Target, the PurS subunit of bacterial phosphoribosylformylglycinamidine synthase: MRVRVLVRPKRGILDPQGEAVRSALPALGFEGVRSVRVGRLIELELESEAEVEAMCRRLLANPTTEEYEWEVVG

Starting antibody Fv: VH: QVQLVQSGAEVKKPGASVKVSCKASGYTFTDYRIHWVRQAPGQGLEWMGYINPNTGKTKYNEKFKGKATMTSDTSASTAYMELSSLRSDDTAVYYCARMYIWGLYGMDYWGQGTTVTVSS VL: DIVMTQSPSTLSASVGDRVTITCKASQSIETVLAWYQQKPGKAPKLLISDASTLQSGVPSRFSGSGSGTEFTLTISSLQPDDFATYFCQQKYLRHYTFGQGTKLEIK

This is the structural model for those sequences.
């Protein structure tokens, strides 16, 4: 099966990549962007979803600074 | 202020259907799944399923698959649950509750409940 | 499915008592457990998430602990407002199962 995991910084946590993107957009002519958050997509191919929650909590996301969401997609 | 307001009590005969609404206000509707929880008279809480109003994706407790259909209308900030082929043992209070999509938070706001009574 | 079993089913106590309610999961749910309070005729109220994180506005006399398969809710000094039914809930793997409830009654 395929599982899609999305991981992003919690609101209020320093996100240097998101801030770099936000600050660069006006110079390229894109205005009105109030905030940018940059996260990662992790795609898993596995036999069972039984351990996905544990993977997220123990490895795929830093529980102090990040939040995650996952879905079975195929 | 965060609020979930459900439609009023319903009295139905066996074999009928009912559609309960849950109107949300005071927060970004698409950031939270809407869960449905039932409580039969004198009984505990039983999770029925959820809808993600951002994606339209649903997940049902297997017990209610084919019995319950969960939908949402994001333009109206409203979630719906329809129960089909009602039986007397479907008599219960039905709650909606929100849960943040990201992470492991609880059901922090609940609707007031909708009493559905099925009697012949 | 993950079965959540609460004990005791009913607990009689007096104002000022320290009370403990236990919830057992049929398999490990790590710390993915919440506690709710429900008074007659009202919707449940969230008390604790992630086994031990107190919800904003909940009195500090409530506390939660546990991980894996065993969890406890403790009320350090029972108040009149605390007489209610308490439910645990797991949401591991987006499976949402409540315990059967514990009714806390005045002695």
């Amino acid at each position: 099966m395929r599982v899609r995991v999305l991981v992003r910084p919690k609101r209020g946590i320093l996100d240097p990549q998101g801030e770099a993107v936000r600050s660069a957009l006006p110079a390229l002519g894109f205005e009105g962007v109030r905030s940018v958050r940059v996260g990662r997509l992790i795609e898993l191919e596995l036999e069972s979803e039984a351990e996905v929650e544990a993977m997220c909590r123990r490895l795929l996301a830093n529980p102090t600074t990040e939040e995650y969401e996952w879905e079975v997609v195929g | 202020q965060v609020q979930l307001v459900q439609s009023g009590a319903e009295v139905k005969k066996p074999g009928a259907s009912v559609k309960v609404s849950c109107k949300a206000s005071g927060y970004t509707f698409t950031d939270y799944r809407i869960h449905w929880v039932r409580q039969a008279p004198g009984q505990g809480l039983e999770w029925m399923g959820y809808i993600n109003p951002n994606t339209g994706k649903t997940k049902y407790n297997e017990k209610f698959k084919g019995k319950a259909t969960m939908t949402s209308d994001t333009s109206a900030s409203t979630a719906y649950m329809e129960l089909s082929s009602l039986r007397s043992d479907d008599t219960a209070v039905y709650y909606c509750a929100r849960m943040y999509i990201w992470g492991l938070y609880g059901m922090d706001y609940w609707g007031q409940g909708t009493t559905v009574t099925v009697s012949s | 499915d993950i079965v959540m079993t609460q004990s005791p089913s009913t607990l009689s106590a007096s104002v000022g008592d320290r009370v403990t309610i236990t919830c057992k999961a049929s398999q490990s749910i790590e710390t993915v457990l919440a506690w709710y309070q429900q008074k007659p005729g009202k919707a449940p109220k969230l008390l604790i998430s992630d086994a031990s994180t107190l919800q904003s506005g909940v009195p500090s006399r409530f506390s939660g602990s546990g991980s894996g398969t065993e969890f406890t809710l403790t009320i350090s000094s029972l108040q009149p407002d605390d007489f209610a039914t308490y439910f645990c809930q797991q949401k591991y793997l987006r499976h949402y199962t409540f315990g059967q409830g514990t009714k806390l009654e005045i002695k």

The site combines a strand surface (L6 to R8 and E67 to V73) with a helix carrying E53, A54, R57 and R58, preceded by loop residues E49 and A50. Target residues have no prefix, while H: and L: mark the antibody's heavy and light chains, each numbered sequentially. At the start, CDR-H3 lies mainly against the strands and the light chain mainly against the helix.

All structures and outcomes here come from computation rather than measurement. Each trial makes one substitution in the baseline, the best-ranked design so far.

## Trial 1: H:L104Y

H:L104Y leaves predicted binding steady versus the baseline. The CDR-H3 leucine rests against E53, whereas the larger tyrosine finds no lasting partner. The light chain gains salt bridges from L:K91 to E53 and L:R94 to E49, but its losses include the L:E30 bridge to R57 and the L:R94 hydrogen bond to W70. These changes may cancel out, and the leucine stays.

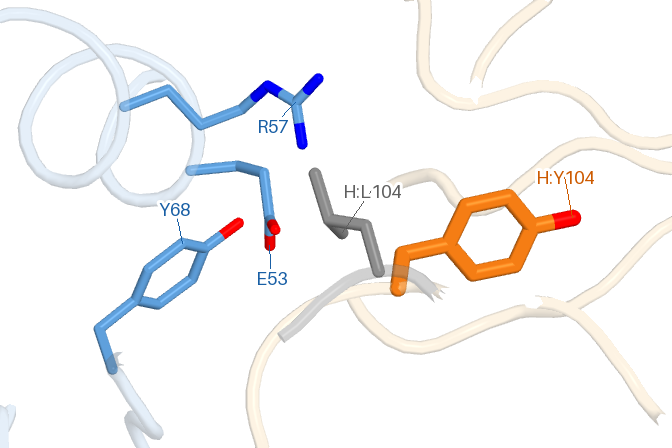
H:L104Y beside E53, R57 and Y68, with the old side chain in gray, the new one in orange and target residues in blue. Each close-up shows one of several predicted models, with close polar atoms joined by dashes; some don't hold up in repeat predictions, and the text doesn't count them.

## Trial 2: L:E30D

I'd call L:E30D neutral for predicted binding. The CDR-L1 glutamate forms salt bridges with R57 and R58, and the shorter aspartate reaches only R57. Keeping a negative charge near R57 appears to be enough. The baseline is unchanged.

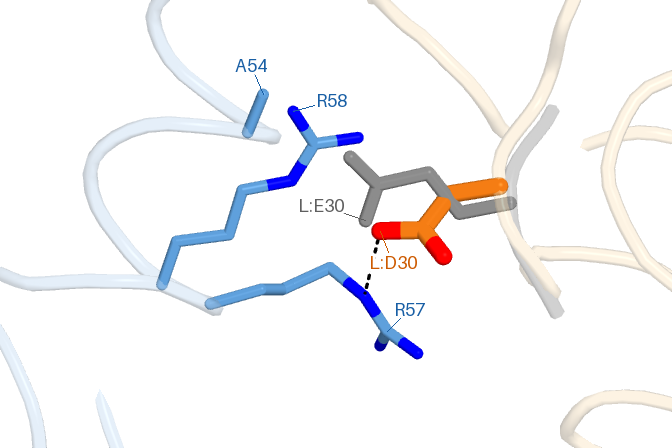
L:E30D with target residues A54, R57 and R58.

## Trial 3: H:W102L

Bottom line on H:W102L: far poorer predicted binding. This CDR-H3 tryptophan lies across L6, R8, E67, Y68 and E69. With leucine, the antibody cannot be placed reliably on the target. A smaller aliphatic group probably cannot cover the surface that the flat indole spans, so tryptophan stays.

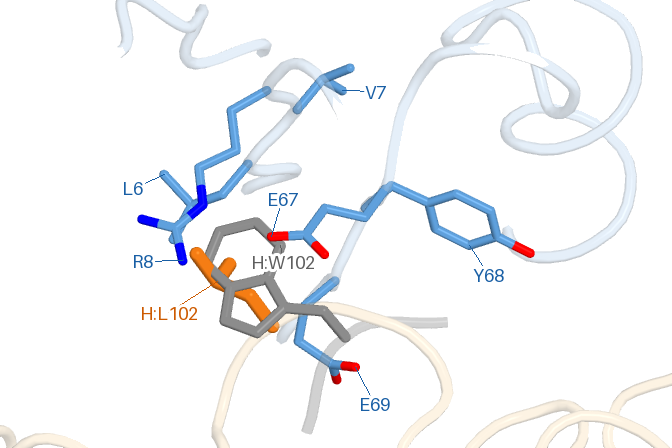
H:W102L among target residues L6 to R8 and E67 to E69.

## Trial 4: H:K57I

With H:K57I installed, the antibody is expected to be a superior binder. The CDR-H2 lysine only grazes E71, V72 and V73, while isoleucine settles against E71. H:R33 gains a salt bridge to E69 and a hydrogen bond to the W70 backbone, and H:Y50 gains a hydrogen bond to E71. The H:Y100 hydrogen bond to E67 and the L:Y92 contact with E53 drop out.

The branched side chain may seat the neighboring heavy-chain residues better along the strand. H:K57I enters the baseline.

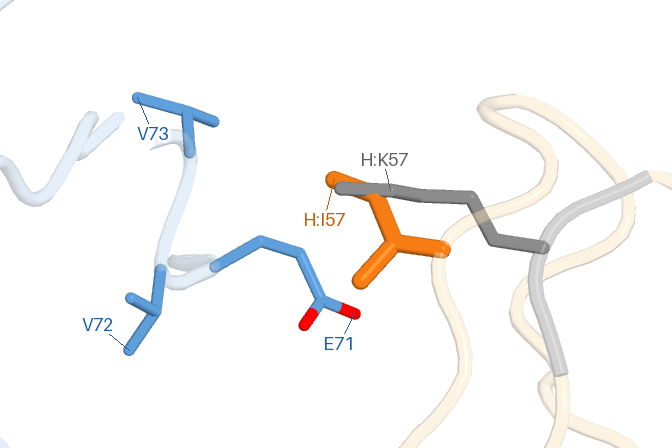
H:K57I next to target residues E71, V72 and V73.

## Trial 5: H:W102L

H:W102L, now alongside H:I57, makes predicted binding deteriorate sharply versus the baseline. Replacing the ring that covers L6, R8 and E67 to E69 again leaves the binding geometry uncertain. The contacts added farther along the strand apparently cannot compensate, and the substitution is dropped.

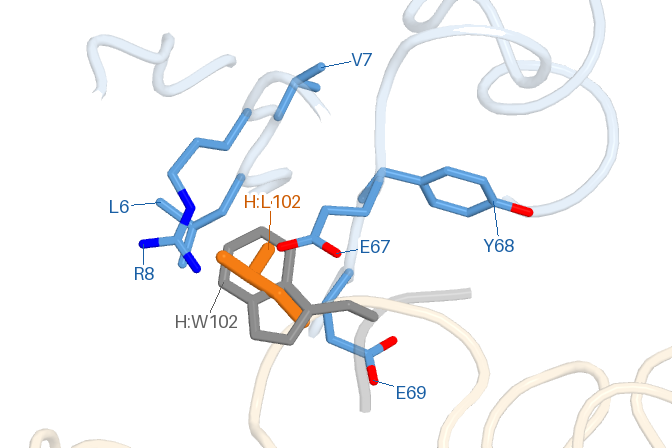
H:W102L with target residues L6, V7, R8, E67, Y68 and E69.

## Trial 6: H:L104P

I'd call H:L104P a winner for predicted binding. Leucine leans on E53 in the helix, whereas proline meets Y68 in the strand. A compact residue may fit this part of CDR-H3 more easily than leucine or tyrosine does. H:L104P is carried forward.

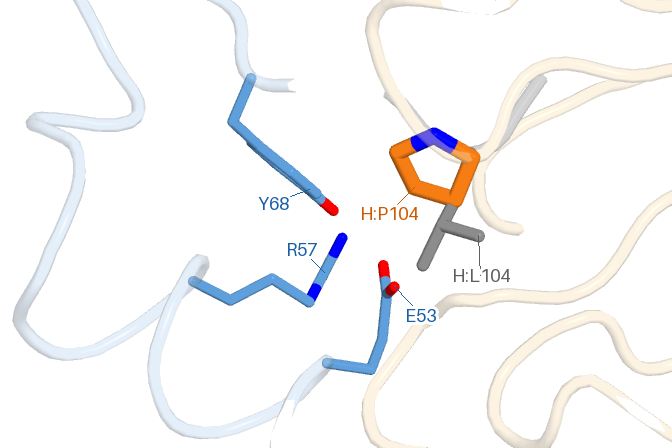
H:L104P near target residues E53, R57 and Y68.

## Trial 7: L:R94Y

Bottom line on L:R94Y: poorer predicted binding. In this baseline, the CDR-L3 arginine lies against W70, hydrogen bonds to its backbone and forms a salt bridge with E71. Tyrosine touches W70 and E49 but makes neither polar interaction. Elsewhere, H:T55 gains a hydrogen bond to E71 and H:P104 loses contact with Y68. Packing alone seems a poor replacement for the guanidinium group, so arginine stays.

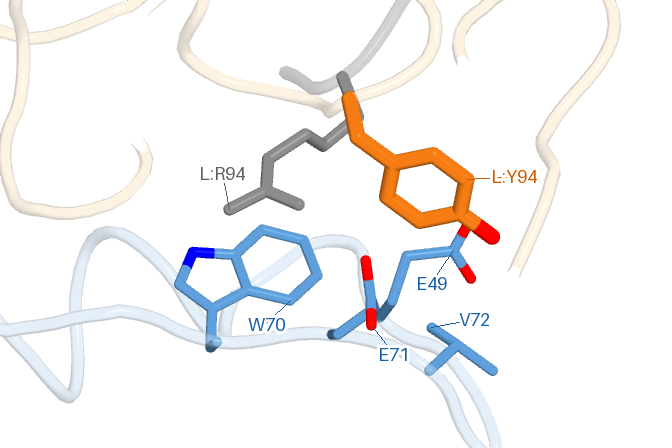
L:R94Y with target residues E49, W70, E71 and V72.

## Trial 8: H:W102E

With H:W102E installed, the antibody is predicted to be a far inferior binder. Tryptophan covers L6 to R8 and E67 to E69, and the glutamate variant yields no dependable bound arrangement. Losing the ring is the likely cause, as with leucine, and a negative charge near E67 and E69 may add to the cost. The baseline stands.

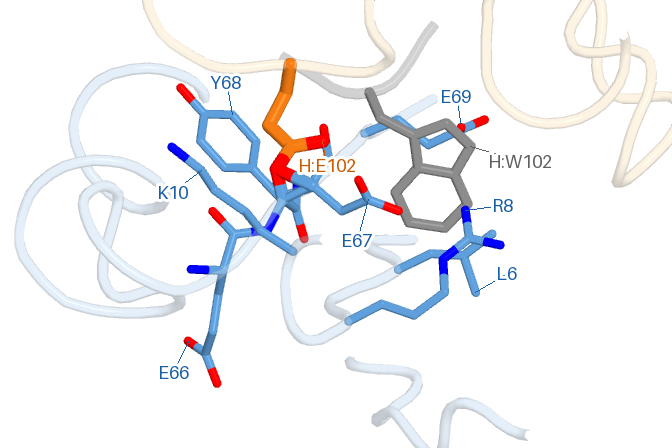
H:W102E among target residues L6, R8, K10 and E66 to E69.

## Trial 9: L:L93V

L:L93V improves predicted binding over the baseline. The CDR-L3 leucine sits against A50, while the shorter valine hardly reaches it. The contacts do not explain the gain. L:L93V joins the baseline.

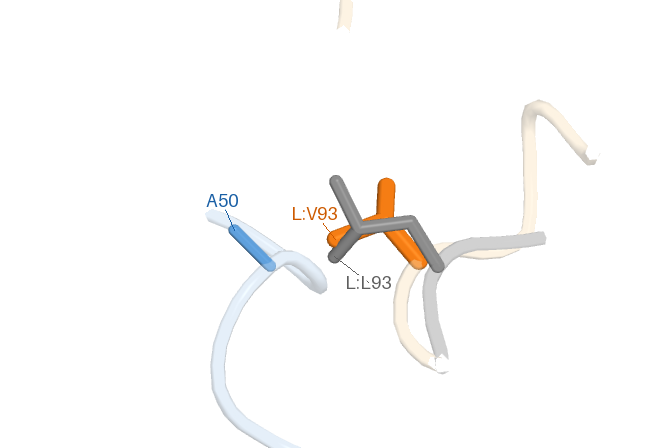
L:L93V beside target residue A50.

## Trial 10: H:R33W

I'd call H:R33W a loser for predicted binding. The CDR-H1 arginine hydrogen bonds to the W70 backbone and pairs with the charge of E71. Tryptophan offers only a hydrogen bond to E71. As at L:R94, this acidic stretch seems to prefer a flexible, positive donor to an aromatic ring. Arginine is retained.

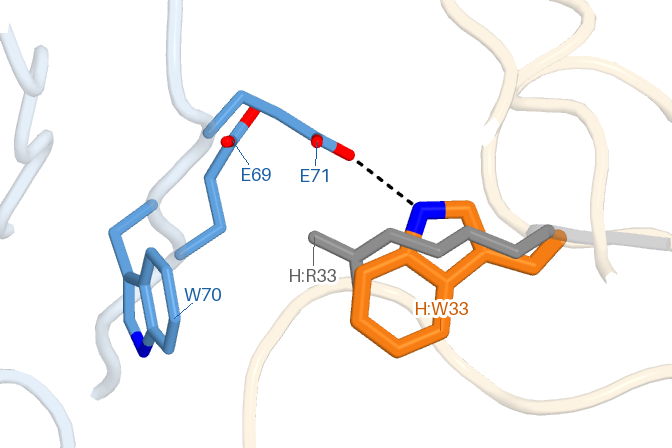
H:R33W with target residues E69, W70 and E71.

## Trial 11: H:I101R

Bottom line on H:I101R: improved predicted binding. The CDR-H3 isoleucine touches E69 but cannot complement its charge. Arginine preserves the packing and adds a salt bridge to the same residue, which plausibly accounts for the gain. H:I101R is carried forward.

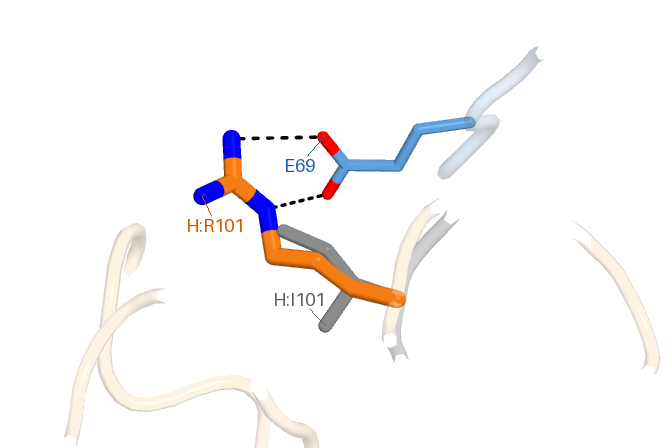
H:I101R beside target residue E69.

## Trial 12: L:R94E

With L:R94E installed, the antibody is expected to be an inferior binder. The charge reversal removes arginine's contacts with W70 and its salt bridge to E71, and puts a carboxylate close to E49. H:Y50 also stops packing against E71. New contacts from H:T55 to E71 and L:Y92 to E53 apparently do not offset these losses and the likely repulsion. The baseline keeps arginine.

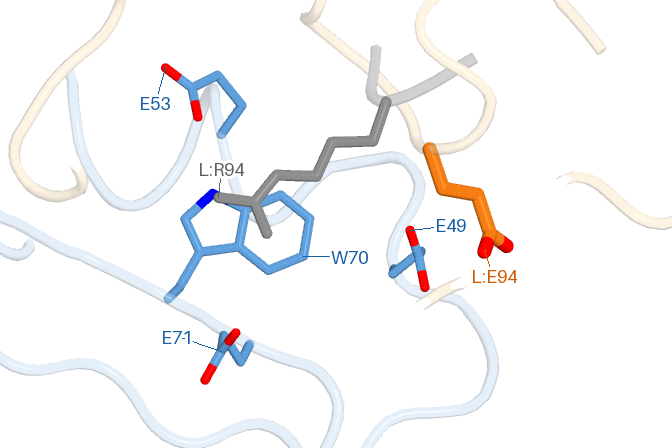
L:R94E with target residues E49, E53, W70 and E71.

## Trial 13: H:P104S

H:P104S holds predicted binding level with the baseline. Proline now touches both E53 and Y68, and serine trades that packing for a hydrogen bond to E53. Since serine matches proline, while tyrosine only matches leucine, small size may matter more here than proline's rigidity or its contact with Y68. Proline remains.

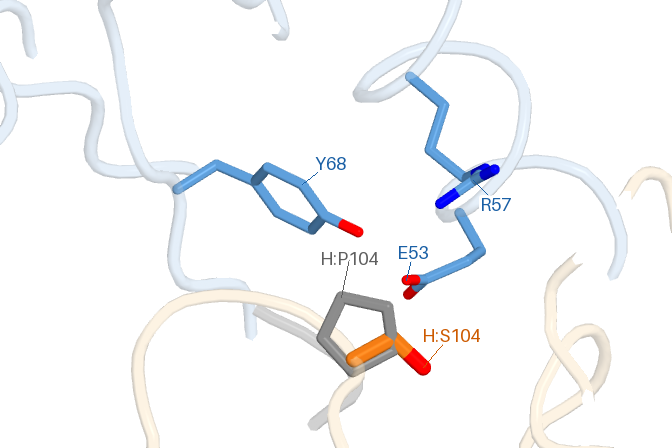
H:P104S near target residues E53, R57 and Y68.

## Trial 14: H:Y100D

I'd call H:Y100D a loss for predicted binding. The CDR-H3 tyrosine hydrogen bonds to R8. Aspartate could in principle pair with that arginine, yet it makes no persistent target contact. It is probably too short, and nearby E67 may disfavor another acid. Tyrosine stays.

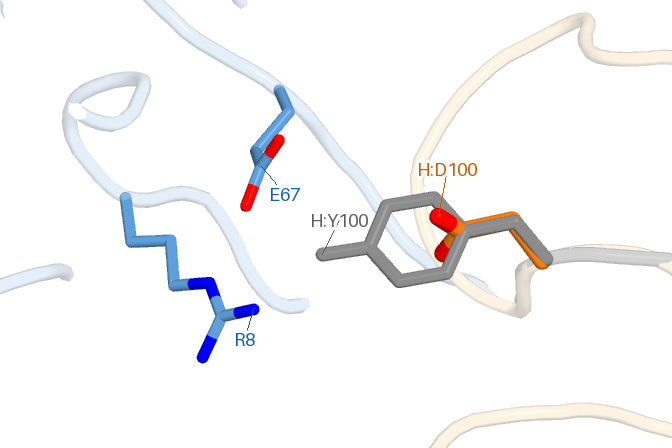
H:Y100D with target residues R8 and E67.

## Trial 15: H:G103R

Bottom line on H:G103R: weaker predicted binding. This CDR-H3 glycine makes a main-chain hydrogen bond to the Y68 backbone. Arginine keeps the bond but brings a positive charge close to K10. Repulsion is a plausible cause, perhaps together with the loss of glycine's conformational freedom. The substitution is dropped.

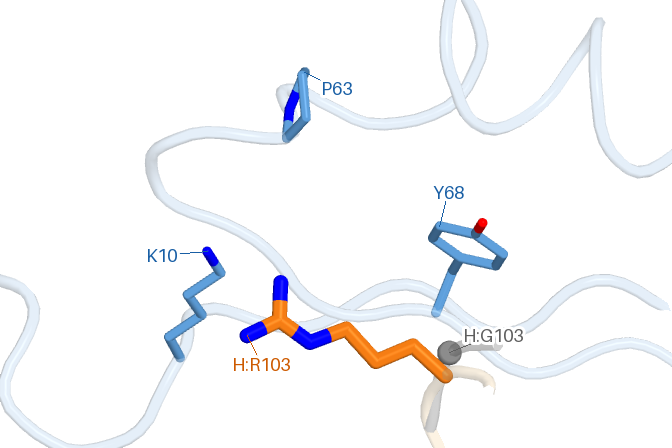
H:G103R among target residues K10, P63 and Y68.

## Trial 16: L:E30Y

With L:E30Y installed, the antibody is predicted to bind less well. Glutamate lies against R57 and forms salt bridges with R57 and R58. Tyrosine instead rests on A54 and R58 and hydrogen bonds to R58, while L:Y92 picks up contact with E53. Given that aspartate is tolerated, the missing charge pair with R57 is the likely cost. Glutamate is retained.

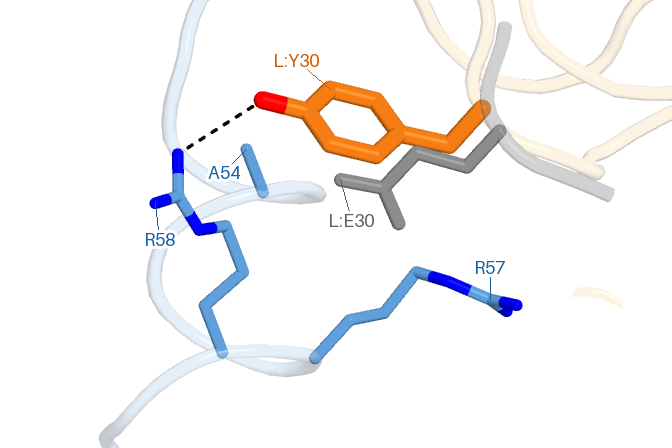
L:E30Y with target residues A54, R57 and R58.

## The best-ranked design

The top variant in the series is H:K57I + H:I101R + H:L104P + L:L93V. Its interface is modelled with confidence, and its predicted binding is far better than that of the starting design.

Final sequence: VH: QVQLVQSGAEVKKPGASVKVSCKASGYTFTDYRIHWVRQAPGQGLEWMGYINPNTGITKYNEKFKGKATMTSDTSASTAYMELSSLRSDDTAVYYCARMYRWGPYGMDYWGQGTTVTVSS VL: DIVMTQSPSTLSASVGDRVTITCKASQSIETVLAWYQQKPGKAPKLLISDASTLQSGVPSRFSGSGSGTEFTLTISSLQPDDFATYFCQQKYVRHYTFGQGTKLEIK

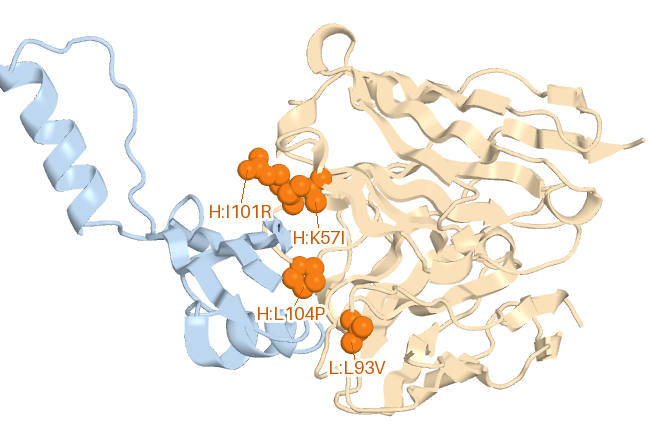
The whole final complex, with the target in pale blue, the antibody in pale orange and the side chains that differ from the start as orange spheres.

## What PurS wants from a binder

Above all, the predictions favor tryptophan at H:102, spread across L6, R8 and E67 to E69. Around it, they favor a tyrosine at H:100 that reaches R8, a glycine at H:103 against the Y68 backbone, and a compact proline or serine at H:104.

Along E69 to E71, they favor arginines at H:33, H:101 and L:94, which pair with the glutamates, while H:R33 and L:R94 also hydrogen bond to the W70 backbone. Charge has to be well placed, however: at H:57, an isoleucine that rests on E71 outranks a lysine that only brushes it. On the helix, R57 and R58 suit an acidic partner at L:30, either glutamate or aspartate, with L:D50 also pairing with R57. Valine outranks leucine at L:93, for reasons that remain unclear.

The predictions argue against replacing H:W102 with leucine or glutamate, trading the salt bridges at H:33, L:30 or L:94 for aromatic rings, and shortening H:Y100 to aspartate. They also disfavor bringing like charges together, whether an acid at L:94 near E49 or an arginine at H:103 near K10.